# Editing a nanobody against a SapC family protein

The starting design is a nanobody modelled against a SapC family protein from Alteromonadaceae. All structures and outcomes here are computed, so experiments could show something different.

Target sequence: MNANYVALNADIHKNKKIKEITNFEHAKNFHIASITMDEFGMASTSYPIVFLRNEDKSVSAATILGLEPEQNLFIDDAGKWTVSYIPSIVRRYPFSLVRTSPDSEEMALCVNDDKSLINDKFGIDLFKSDGSPSAQVLKVQQFLAHIHNMQYRSKDFFQLLDNIGLFSEKALEFQQDGEAKSIGGFMVIDYEKLRSLSDEDFIKLRKVDSGLECIHIHLGSLNQMQNLVRLNTIKKAK

Starting nanobody: EVQLVESGGGVVQPGGSLRLSCVASRITLDGLTMAWYRQTPGNQRDWLATIYEFGYTIYADSVKGRFTVSRDNAKNTVYLQMNSLRPEDTALYYCRDYDFDYWGQGTLVTVSS

Structure prediction before any mutation:
């Protein structure tokens, strides 16, 4: 069966239903998951939050999901996510907003309509009998639009943090099989640099809605690194 | 139907370079996490490199410093630039979409003296 990633369309999907997603196997190889500013609070309850420098030199925030590439320590053998908060980039599956063309600002709501997910018999209707979107589809559209908007706002804030020089490279050292190991390649906000900001630069941070809150949530979230080491130790002992 | 098509494989001498392309049809690669893998006969596919949807890249230790993954959204293409090729790099190379788990058919790279 060829899975088709198609625009959600009343003519095609009028009588189709979607099953509740209870399996997150699609994210099993995600070593990290990007997050937006409004996710920092909930993400920090389970994940370290770090900053990453992209190829184009921009900065993103991400949760660390594993200590090795392709490792996700938050998905069990049954494909269930093992903590309460699931990053939005993971939760959007099987839906996505996709540009209608490379140069267009128009976005289409698309779905992976694989028969294991989209079917004639079980789940919640995608469309009402009159051909209009179901309440569930409208919620998905709102969720995806929210993520899109927060990605832009968050990117501006992360760029501000970089412009005023707050990041330092960081590595986590841990033990695996009796050997010292290190994970790096991420940045954190340097507390000494934060404390020594000029008044002018500090005011720029204060003016960003939730900006100072996200900084301190990020710093506190680094305590979650011990949880990753614990989870990894349990996985390796098996 | 969605298709990922790899190209650019071939035969090269040790120390040479190749650039692999992964072109997608009926799916826009912008906003997707994409990866490159390789496989030798009788073995599991080995992960090589990932380019996350937000532009972050990560590499397997065996290829770090020699291989570079990149994306051209205007051409709907992901690339793998391979430099300083070695005989052990001989394999069938695949691109993969993580979000929807699509795989290409693969392109063969042979590094021989």
């Amino acid at each position: 069966m060829n899975a088709n990633y198609v625009a959600l369309n009343a003519d095609i999907h009028k009588n189709k239903k979607i099953k509740e997603i209870t399996n997150f196997e699609h994210a099993k190889n995600f070593h990290i998951a990007s997050i937006t500013m409004d996710e920092f609070g909930m993400a920090s309850t389970s994940y370290p939050i770090v900053f990453l420098r992209n190829e184009d030199k921009s900065v993103s925030a991400a949760t660390i999901l594993g200590l090795e590439p392709e490792q996700n320590l938050f998905i069990d053998d049954a494909g269930k996510w093992t903590v309460s908060y699931i990053p939005s980039i993971v939760r959007r599956y099987p839906f996505s907003l996709v540009r209608t063309s490379p140069d267009s600002e128009e976005m289409a709501l698309c779905v992976n309509d694989d028969k294991s997910l989209i079917n004639d018999k079980f789940g919640i209707d995608l469309f009402k009998s009159d051909g209009s979107p179901s309440a569930q589809v409208l919620k998905v559209q709102q969720f995806l639009a929210h993520i899109h908007n927060m990605q832009y706002r968050s990117k501006d804030f992360f760029q501000l943090l970089d412009n005023i020089g707050l990041f330092s490279e960081k590595a986590l050292e841990f033990q695996q099989d009796g050997e010292a190991k290190s994970i790096g390649g991420f940045m954190v906000i340097d507390y000494e640099k934060l404390r020594s900001l000029s008044d002018e630069d500090f005011i720029k941070l204060r003016k960003v809605d939730s900006g100072l809150e996200c900084i301190h949530i990020h710093l506190g979230s680094l305590n979650q690194m011990q949880n990753l080491v614990r989870l990894n130790t349990i996985k390796k002992a098996k | 139907e969605v298709q990922l098509v790899e190209s650019g494989g071939g035969v090269v001498q040790p120390g040479g370079s190749l650039r692999l392309s992964c072109v997608a049809s009926r799916i826009t690669l912008d906003g997707l996490t994409m990866a490159w893998y390789r496989q030798t006969p009788g073995n599991q596919r080995d992960w090589l490199a990932t380019i996350y949807e937000f532009g972050y890249t990560i590499y397997a230790d065996s290829v770090k410093g020699r291989f570079t993954v990149s994306r051209d959204n205007a051409k709907n293409t992901v690339y793998l630039q391979m430099n300083s090729l070695r005989p052990e790099d001989t394999a069938l190379y695949y691109c993969r979409d993580y979000d929807f788990d699509y795989w290409g058919q693969g392109t063969l790279v042979t590094v021989s003296s």

Numbering runs sequentially along each chain rather than following an antibody scheme. The nanobody's CDR1 loop reaches target Arg92, Val98 and Arg99. CDR2 lays aromatic rings against target Ile32 and Leu52, while CDR3 meets target Tyr5, Phe30 and Glu70. Framework residues Tyr37 and Trp47 also rest against that glutamate.

Each step edits the best design so far, initially the starting nanobody, and is judged against it.

## Step 1: Phe100Arg

Phe100 in CDR3 rests against target Tyr5, Tyr93 and Asn112. The predicted effect of Phe100Arg on binding is a large impairment, and the edit is dropped. Arginine keeps only the Tyr5 contact, suggesting that a ring fills this partly aromatic patch better than a flexible, charged chain.

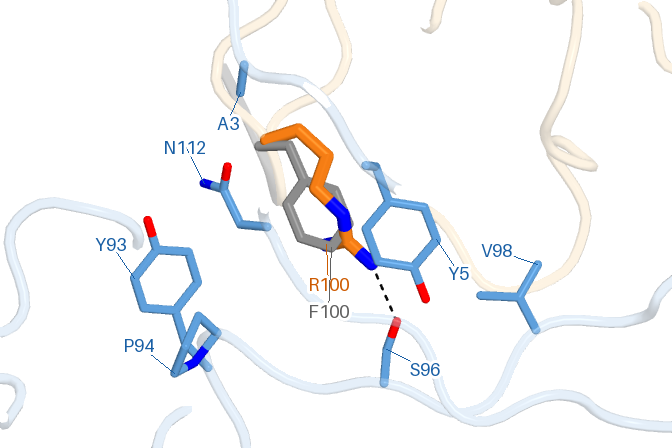
Phe100Arg, with the old side chain in gray, the new in orange, and target residues including Tyr5, Tyr93 and Asn112 in blue. These views use one predicted model apiece and draw its polar contacts as dashes; only those that persist from model to model count as bonds in the text.

## Step 2: Ile27Val

Ile27 in CDR1 touches target Tyr5. Put simply, Ile27Val is expected to leave the nanobody sticking about as before, so isoleucine stays. Valine still reaches Tyr5, so the extra carbon seems dispensable. Elsewhere, binder Thr28 gains packing against target Arg99, while binder Tyr37 loses packing against target Glu70.

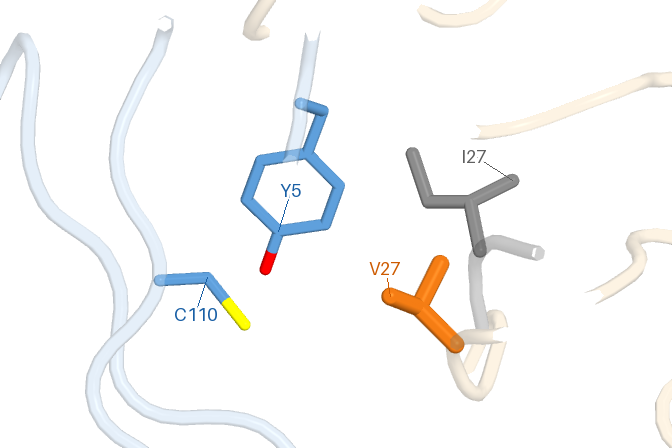
Ile27Val beside target Tyr5 and Cys110.

## Step 3: Tyr98Phe

Tyr98 in CDR3 lies against target Asn29 and Phe30 and hydrogen-bonds to Glu70. The Tyr98Phe variant is a weaker binder in the model and is set aside. The ring keeps its packing, which points to the hydroxyl's lost hydrogen bond as the cost.

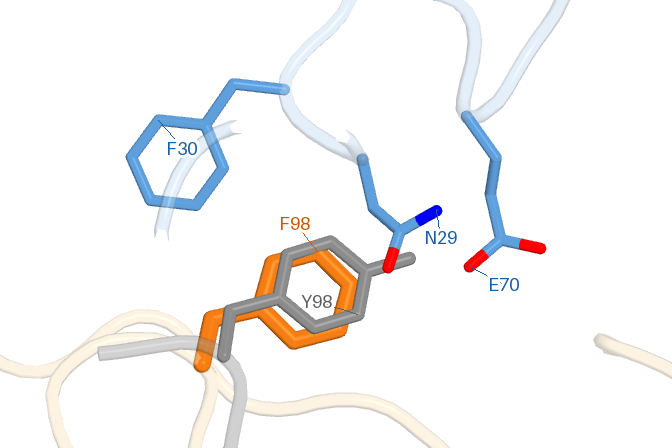
Tyr98Phe with target Asn29, Phe30 and Glu70.

## Step 4: Tyr56Arg

Tyr56 in CDR2 covers target Ile32 and Leu52. Its side chain hydrogen-bonds to the backbone of target Gly185, and its own backbone to target Asn54. In the Tyr56Arg variant, predicted recognition is far poorer, so tyrosine stays. No reliable pose emerges; a charge may be unwelcome on this hydrophobic patch.

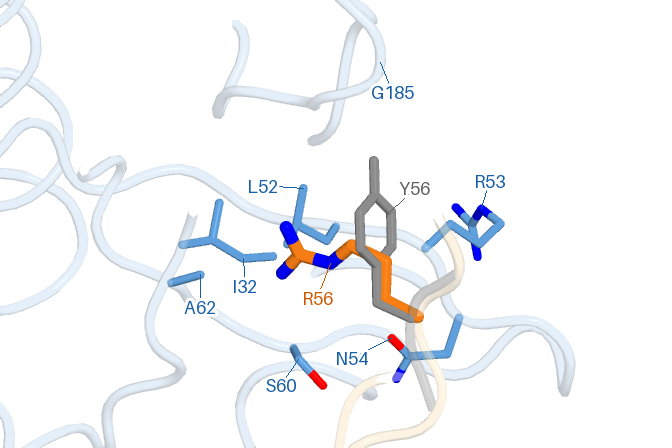
Tyr56Arg overlaid on the earlier pose, near target Ile32, Leu52 and Gly185.

## Step 5: Glu53Arg

Glu53 in CDR2 hydrogen-bonds to target Ser34 and touches Ile89. After Glu53Arg, computed affinity is much lower, and the edit is discarded. The new contacts are uncertain, but a longer, positive side chain could lose the hydrogen bond and repel nearby target Arg92.

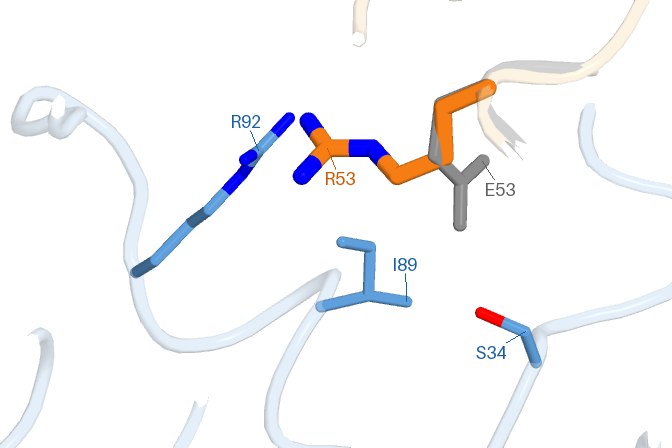
Glu53Arg overlaid on the earlier pose, near target Ser34, Ile89 and Arg92.

## Step 6: Thr57Ser, Tyr98Asn and Phe100Asp

Thr57 in CDR2 touches and hydrogen-bonds to target Glu55, while the CDR3 rings Tyr98 and Phe100 meet target Phe30 and Tyr93, respectively. Together, Thr57Ser, Tyr98Asn and Phe100Asp render the modelled nanobody far less sticky, and none is kept. The model cannot place this variant reliably. Removing two rings is a plausible cause, though the edits cannot be separated.

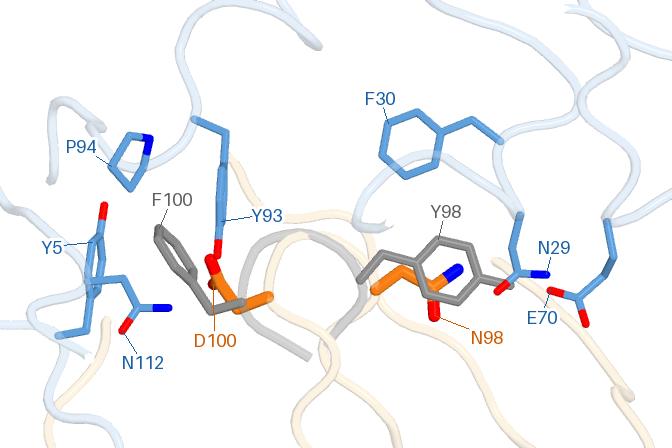
Phe100Asp and Tyr98Asn overlaid on the earlier pose, near target Phe30, Glu70 and Tyr93.

## Step 7: Tyr52Thr, Thr57Ile and Arg96Lys

Tyr52 in CDR2 touches target Ile32 and hydrogen-bonds to the His31 backbone. Binder Thr57 bonds to target Glu55, and Arg96 in CDR3 to target Asn29. The predicted effect of Tyr52Thr, Thr57Ile and Arg96Lys is a severe impairment, so all are dropped. The pose is unresolved, and disrupted hydrogen bonding at any of these positions might contribute.

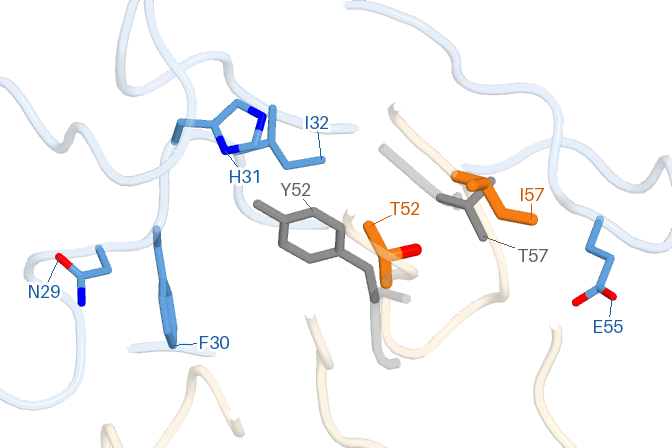
Tyr52Thr and Thr57Ile with target His31, Ile32 and Glu55.

## Step 8: Tyr52Gln

Here binder Tyr52, which meets target His31 and Ile32, changes alone. Put simply, Tyr52Gln is expected to make the nanobody stick far less tightly, and it is not kept. No dependable pose results. Glutamine can hydrogen-bond, so tyrosine's reach and flat packing surface probably matter.

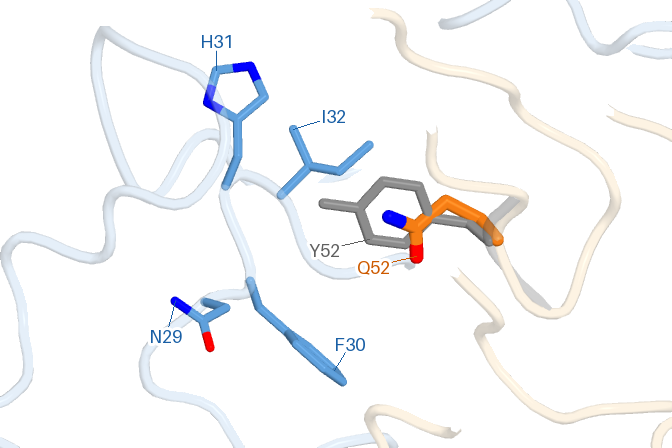
Tyr52Gln overlaid on the earlier pose, near target Phe30, His31 and Ile32.

## Step 9: Tyr56Leu

Tyr56Leu replaces the CDR2 ring that covers target Ile32 and Leu52 and reaches Gly185. This variant is a much weaker predicted binder, with no trustworthy pose, and is set aside. Since both leucine and arginine fare badly, the site seems to need tyrosine's shape, its hydroxyl or both.

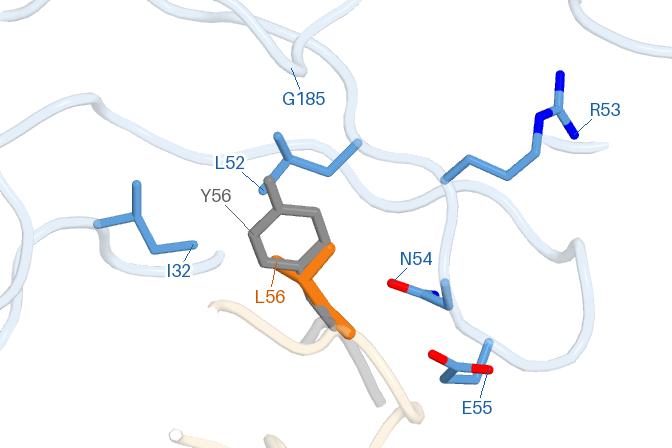
Tyr56Leu overlaid on the earlier pose, near target Ile32, Leu52 and Gly185.

## Step 10: Gly55Tyr, Thr57Lys and Tyr98His

In CDR2, Gly55 pairs backbone to backbone with target Glu55, which binder Thr57 also contacts. Binder Tyr98 bonds to target Glu70. With Gly55Tyr, Thr57Lys and Tyr98His, predicted recognition is far poorer, and none is retained. Placement is uncertain. Replacing glycine might strain the loop, but the other edits could equally be responsible.

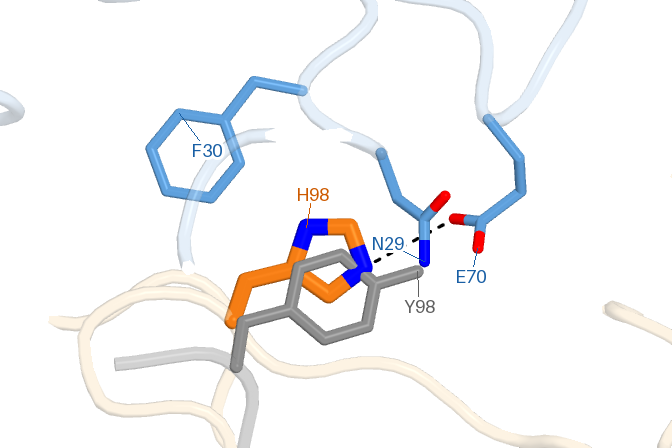
Tyr98His with target Asn29, Phe30 and Glu70.

## Step 11: Tyr52Arg, Tyr56Glu and Phe100Asn

Binder Tyr52 and Tyr56 both touch target Ile32, while binder Phe100 meets target Tyr5, Tyr93 and Asn112. After Tyr52Arg, Tyr56Glu and Phe100Asn, computed affinity is much lower, and the set is discarded. No clear pose emerges. Lost aromatic packing would fit the earlier single edits at these positions.

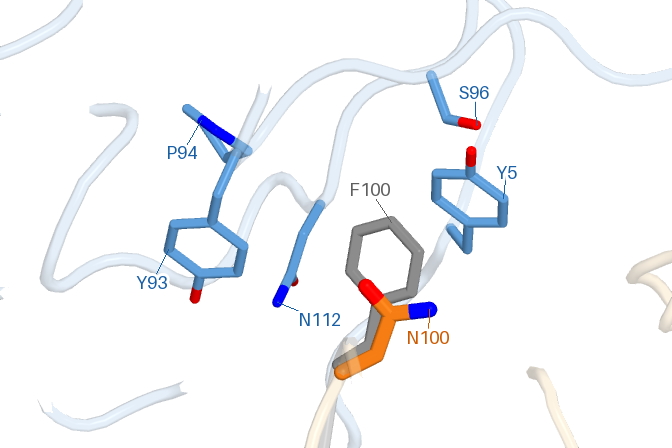
Phe100Asn overlaid on the earlier pose, near target Tyr5, Tyr93 and Asn112.

## Step 12: Ile58Phe

Ile58 in CDR2 leans on target Pro69. Ile58Phe renders the modelled nanobody stickier, giving a new best design so far. Phenylalanine keeps Pro69 and adds target His31, probably because its broad ring can span both. Binder Tyr52 also gains packing and a hydrogen bond with His31, and binder Arg96 forms a salt bridge with target Glu70.

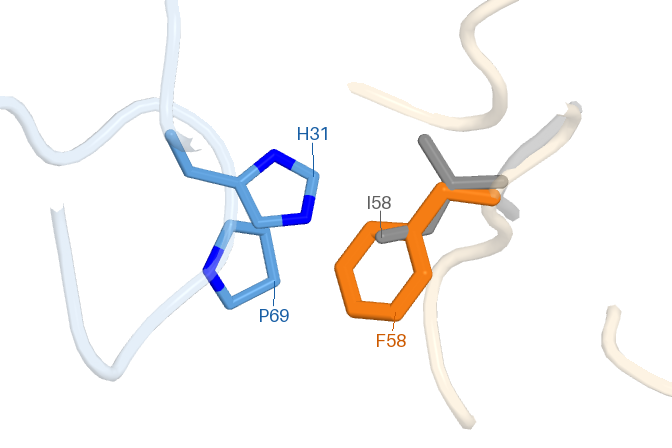
Ile58Phe with target His31 and Pro69.

## Step 13: Phe54Tyr

Phe54 in CDR2 nestles among target Ile32, Ser34, Leu52 and Ser60, and its backbone bonds to target Asn54. The predicted effect of Phe54Tyr is a large impairment, so phenylalanine stays. The variant cannot be placed with confidence. The pocket may lack room, or a suitable partner, for the added hydroxyl.

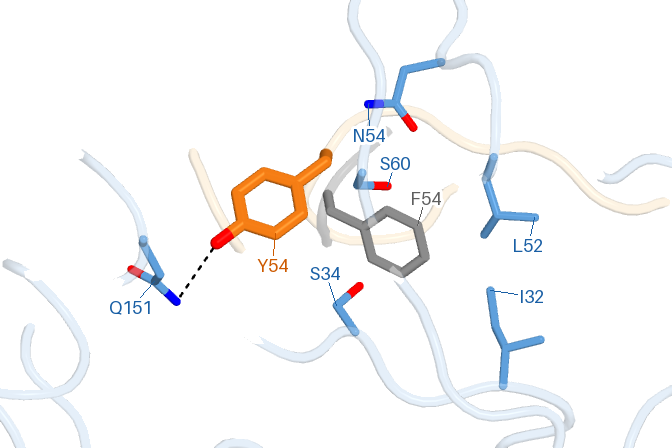
Phe54Tyr with target Ile32, Ser34, Leu52 and Ser60.

## Step 14: Leu32Phe, Ile51Tyr and Asp99Phe

Leu32 in CDR1 touches target Tyr5, Ile51 in CDR2 grazes target Glu55, and Asp99 in CDR3 forms a salt bridge with target Arg92. Put simply, Leu32Phe, Ile51Tyr and Asp99Phe are expected to make the nanobody stick far more tightly. All join Ile58Phe in the best design so far.

Binder Phe32 now meets target Ser96 and Val98, while binder Tyr51 touches and hydrogen-bonds to target Glu55. Binder Phe99 lies along target Arg92 through Ser96 and against Asn112, to which its backbone also bonds. Elsewhere, binder Ile27 shifts from target Tyr5 to Val6, and binder Arg96 loses its links to target Asn29 and Glu70. Broader packing probably outweighs the lost polar contacts, though no single edit can take the credit.

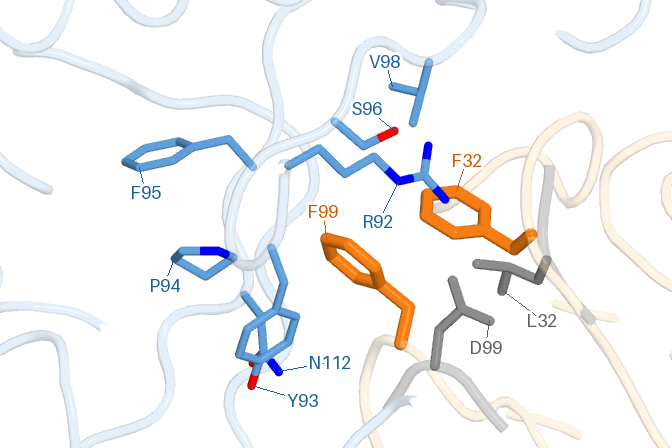
Asp99Phe and Leu32Phe with target Arg92 through Ser96, Val98 and Asn112.

## Step 15: Gly31Val, Glu53Val and Tyr98Arg

The backbone of Gly31 in CDR1 hydrogen-bonds to target Arg92. Binder Glu53 and Tyr98 bond to target Ser34 and Glu70, respectively. The variant with Gly31Val, Glu53Val and Tyr98Arg is a far weaker predicted binder and is dropped. Without a reliable pose, contacts cannot show which edit is responsible.

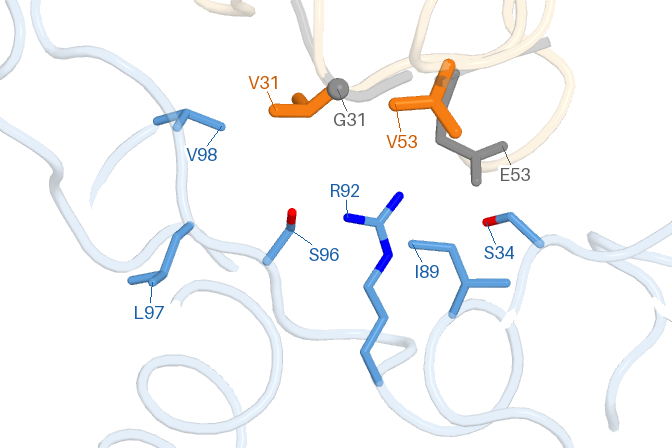
Gly31Val and Glu53Val overlaid on the earlier pose, near target Ser34, Ile89 and Arg92.

## Step 16: Thr33Met, Phe58Leu and Tyr98Glu

Thr33 in CDR1 touches target Phe30, binder Phe58 spans target His31 and Pro69, and binder Tyr98 meets target Asn29, Phe30 and Glu70. With Thr33Met, Phe58Leu and Tyr98Glu, predicted recognition is far poorer, and none is kept.

Methionine retains Phe30, but leucine reaches only Pro69, and glutamate puts a negative charge beside Glu70. Binder Tyr52 also loses its hold on target Phe30 and the His31 backbone. Repulsion and reduced packing may both contribute.

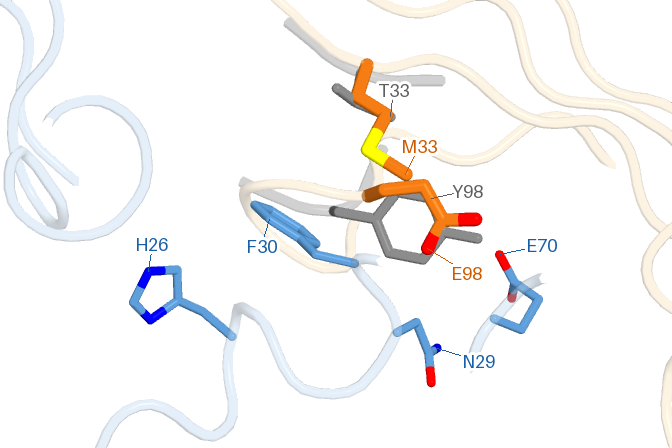
Tyr98Glu and Thr33Met with target His26, Asn29, Phe30 and Glu70.

## The resulting design

The best design overall carries Leu32Phe, Ile51Tyr, Ile58Phe and Asp99Phe. It is predicted to bind far better than the start, with a confidently modelled interface.

Final nanobody: EVQLVESGGGVVQPGGSLRLSCVASRITLDGFTMAWYRQTPGNQRDWLATYYEFGYTFYADSVKGRFTVSRDNAKNTVYLQMNSLRPEDTALYYCRDYFFDYWGQGTLVTVSS

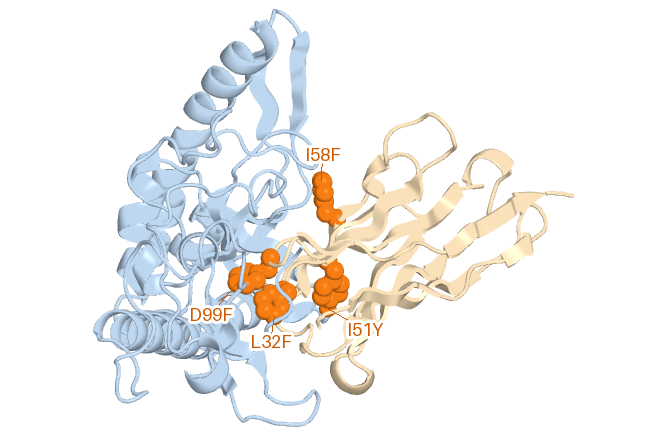
The whole final complex, with the target pale blue, the nanobody pale orange, and side chains that differ from the start as orange spheres.

## What this target wants

The predictions favor an aromatic CDR2: Tyr52, Phe54 and Tyr56 around target Ile32, and Phe58 across target His31 and Pro69. In CDR3 they favor phenylalanine at position 100 and tyrosine at 98, whose hydroxyl reaches target Glu70. Binder Phe32, Tyr51 and Phe99 are favored as a group, while position 27 tolerates isoleucine or valine.

They argue against trading the binder's interface rings for smaller or charged side chains, adding a hydroxyl at position 54, or replacing Glu53, which bonds to target Ser34, with arginine. On the weaker evidence of combined edits, they also favor keeping binder Gly31 and Gly55 and avoiding negative charge beside target Glu70.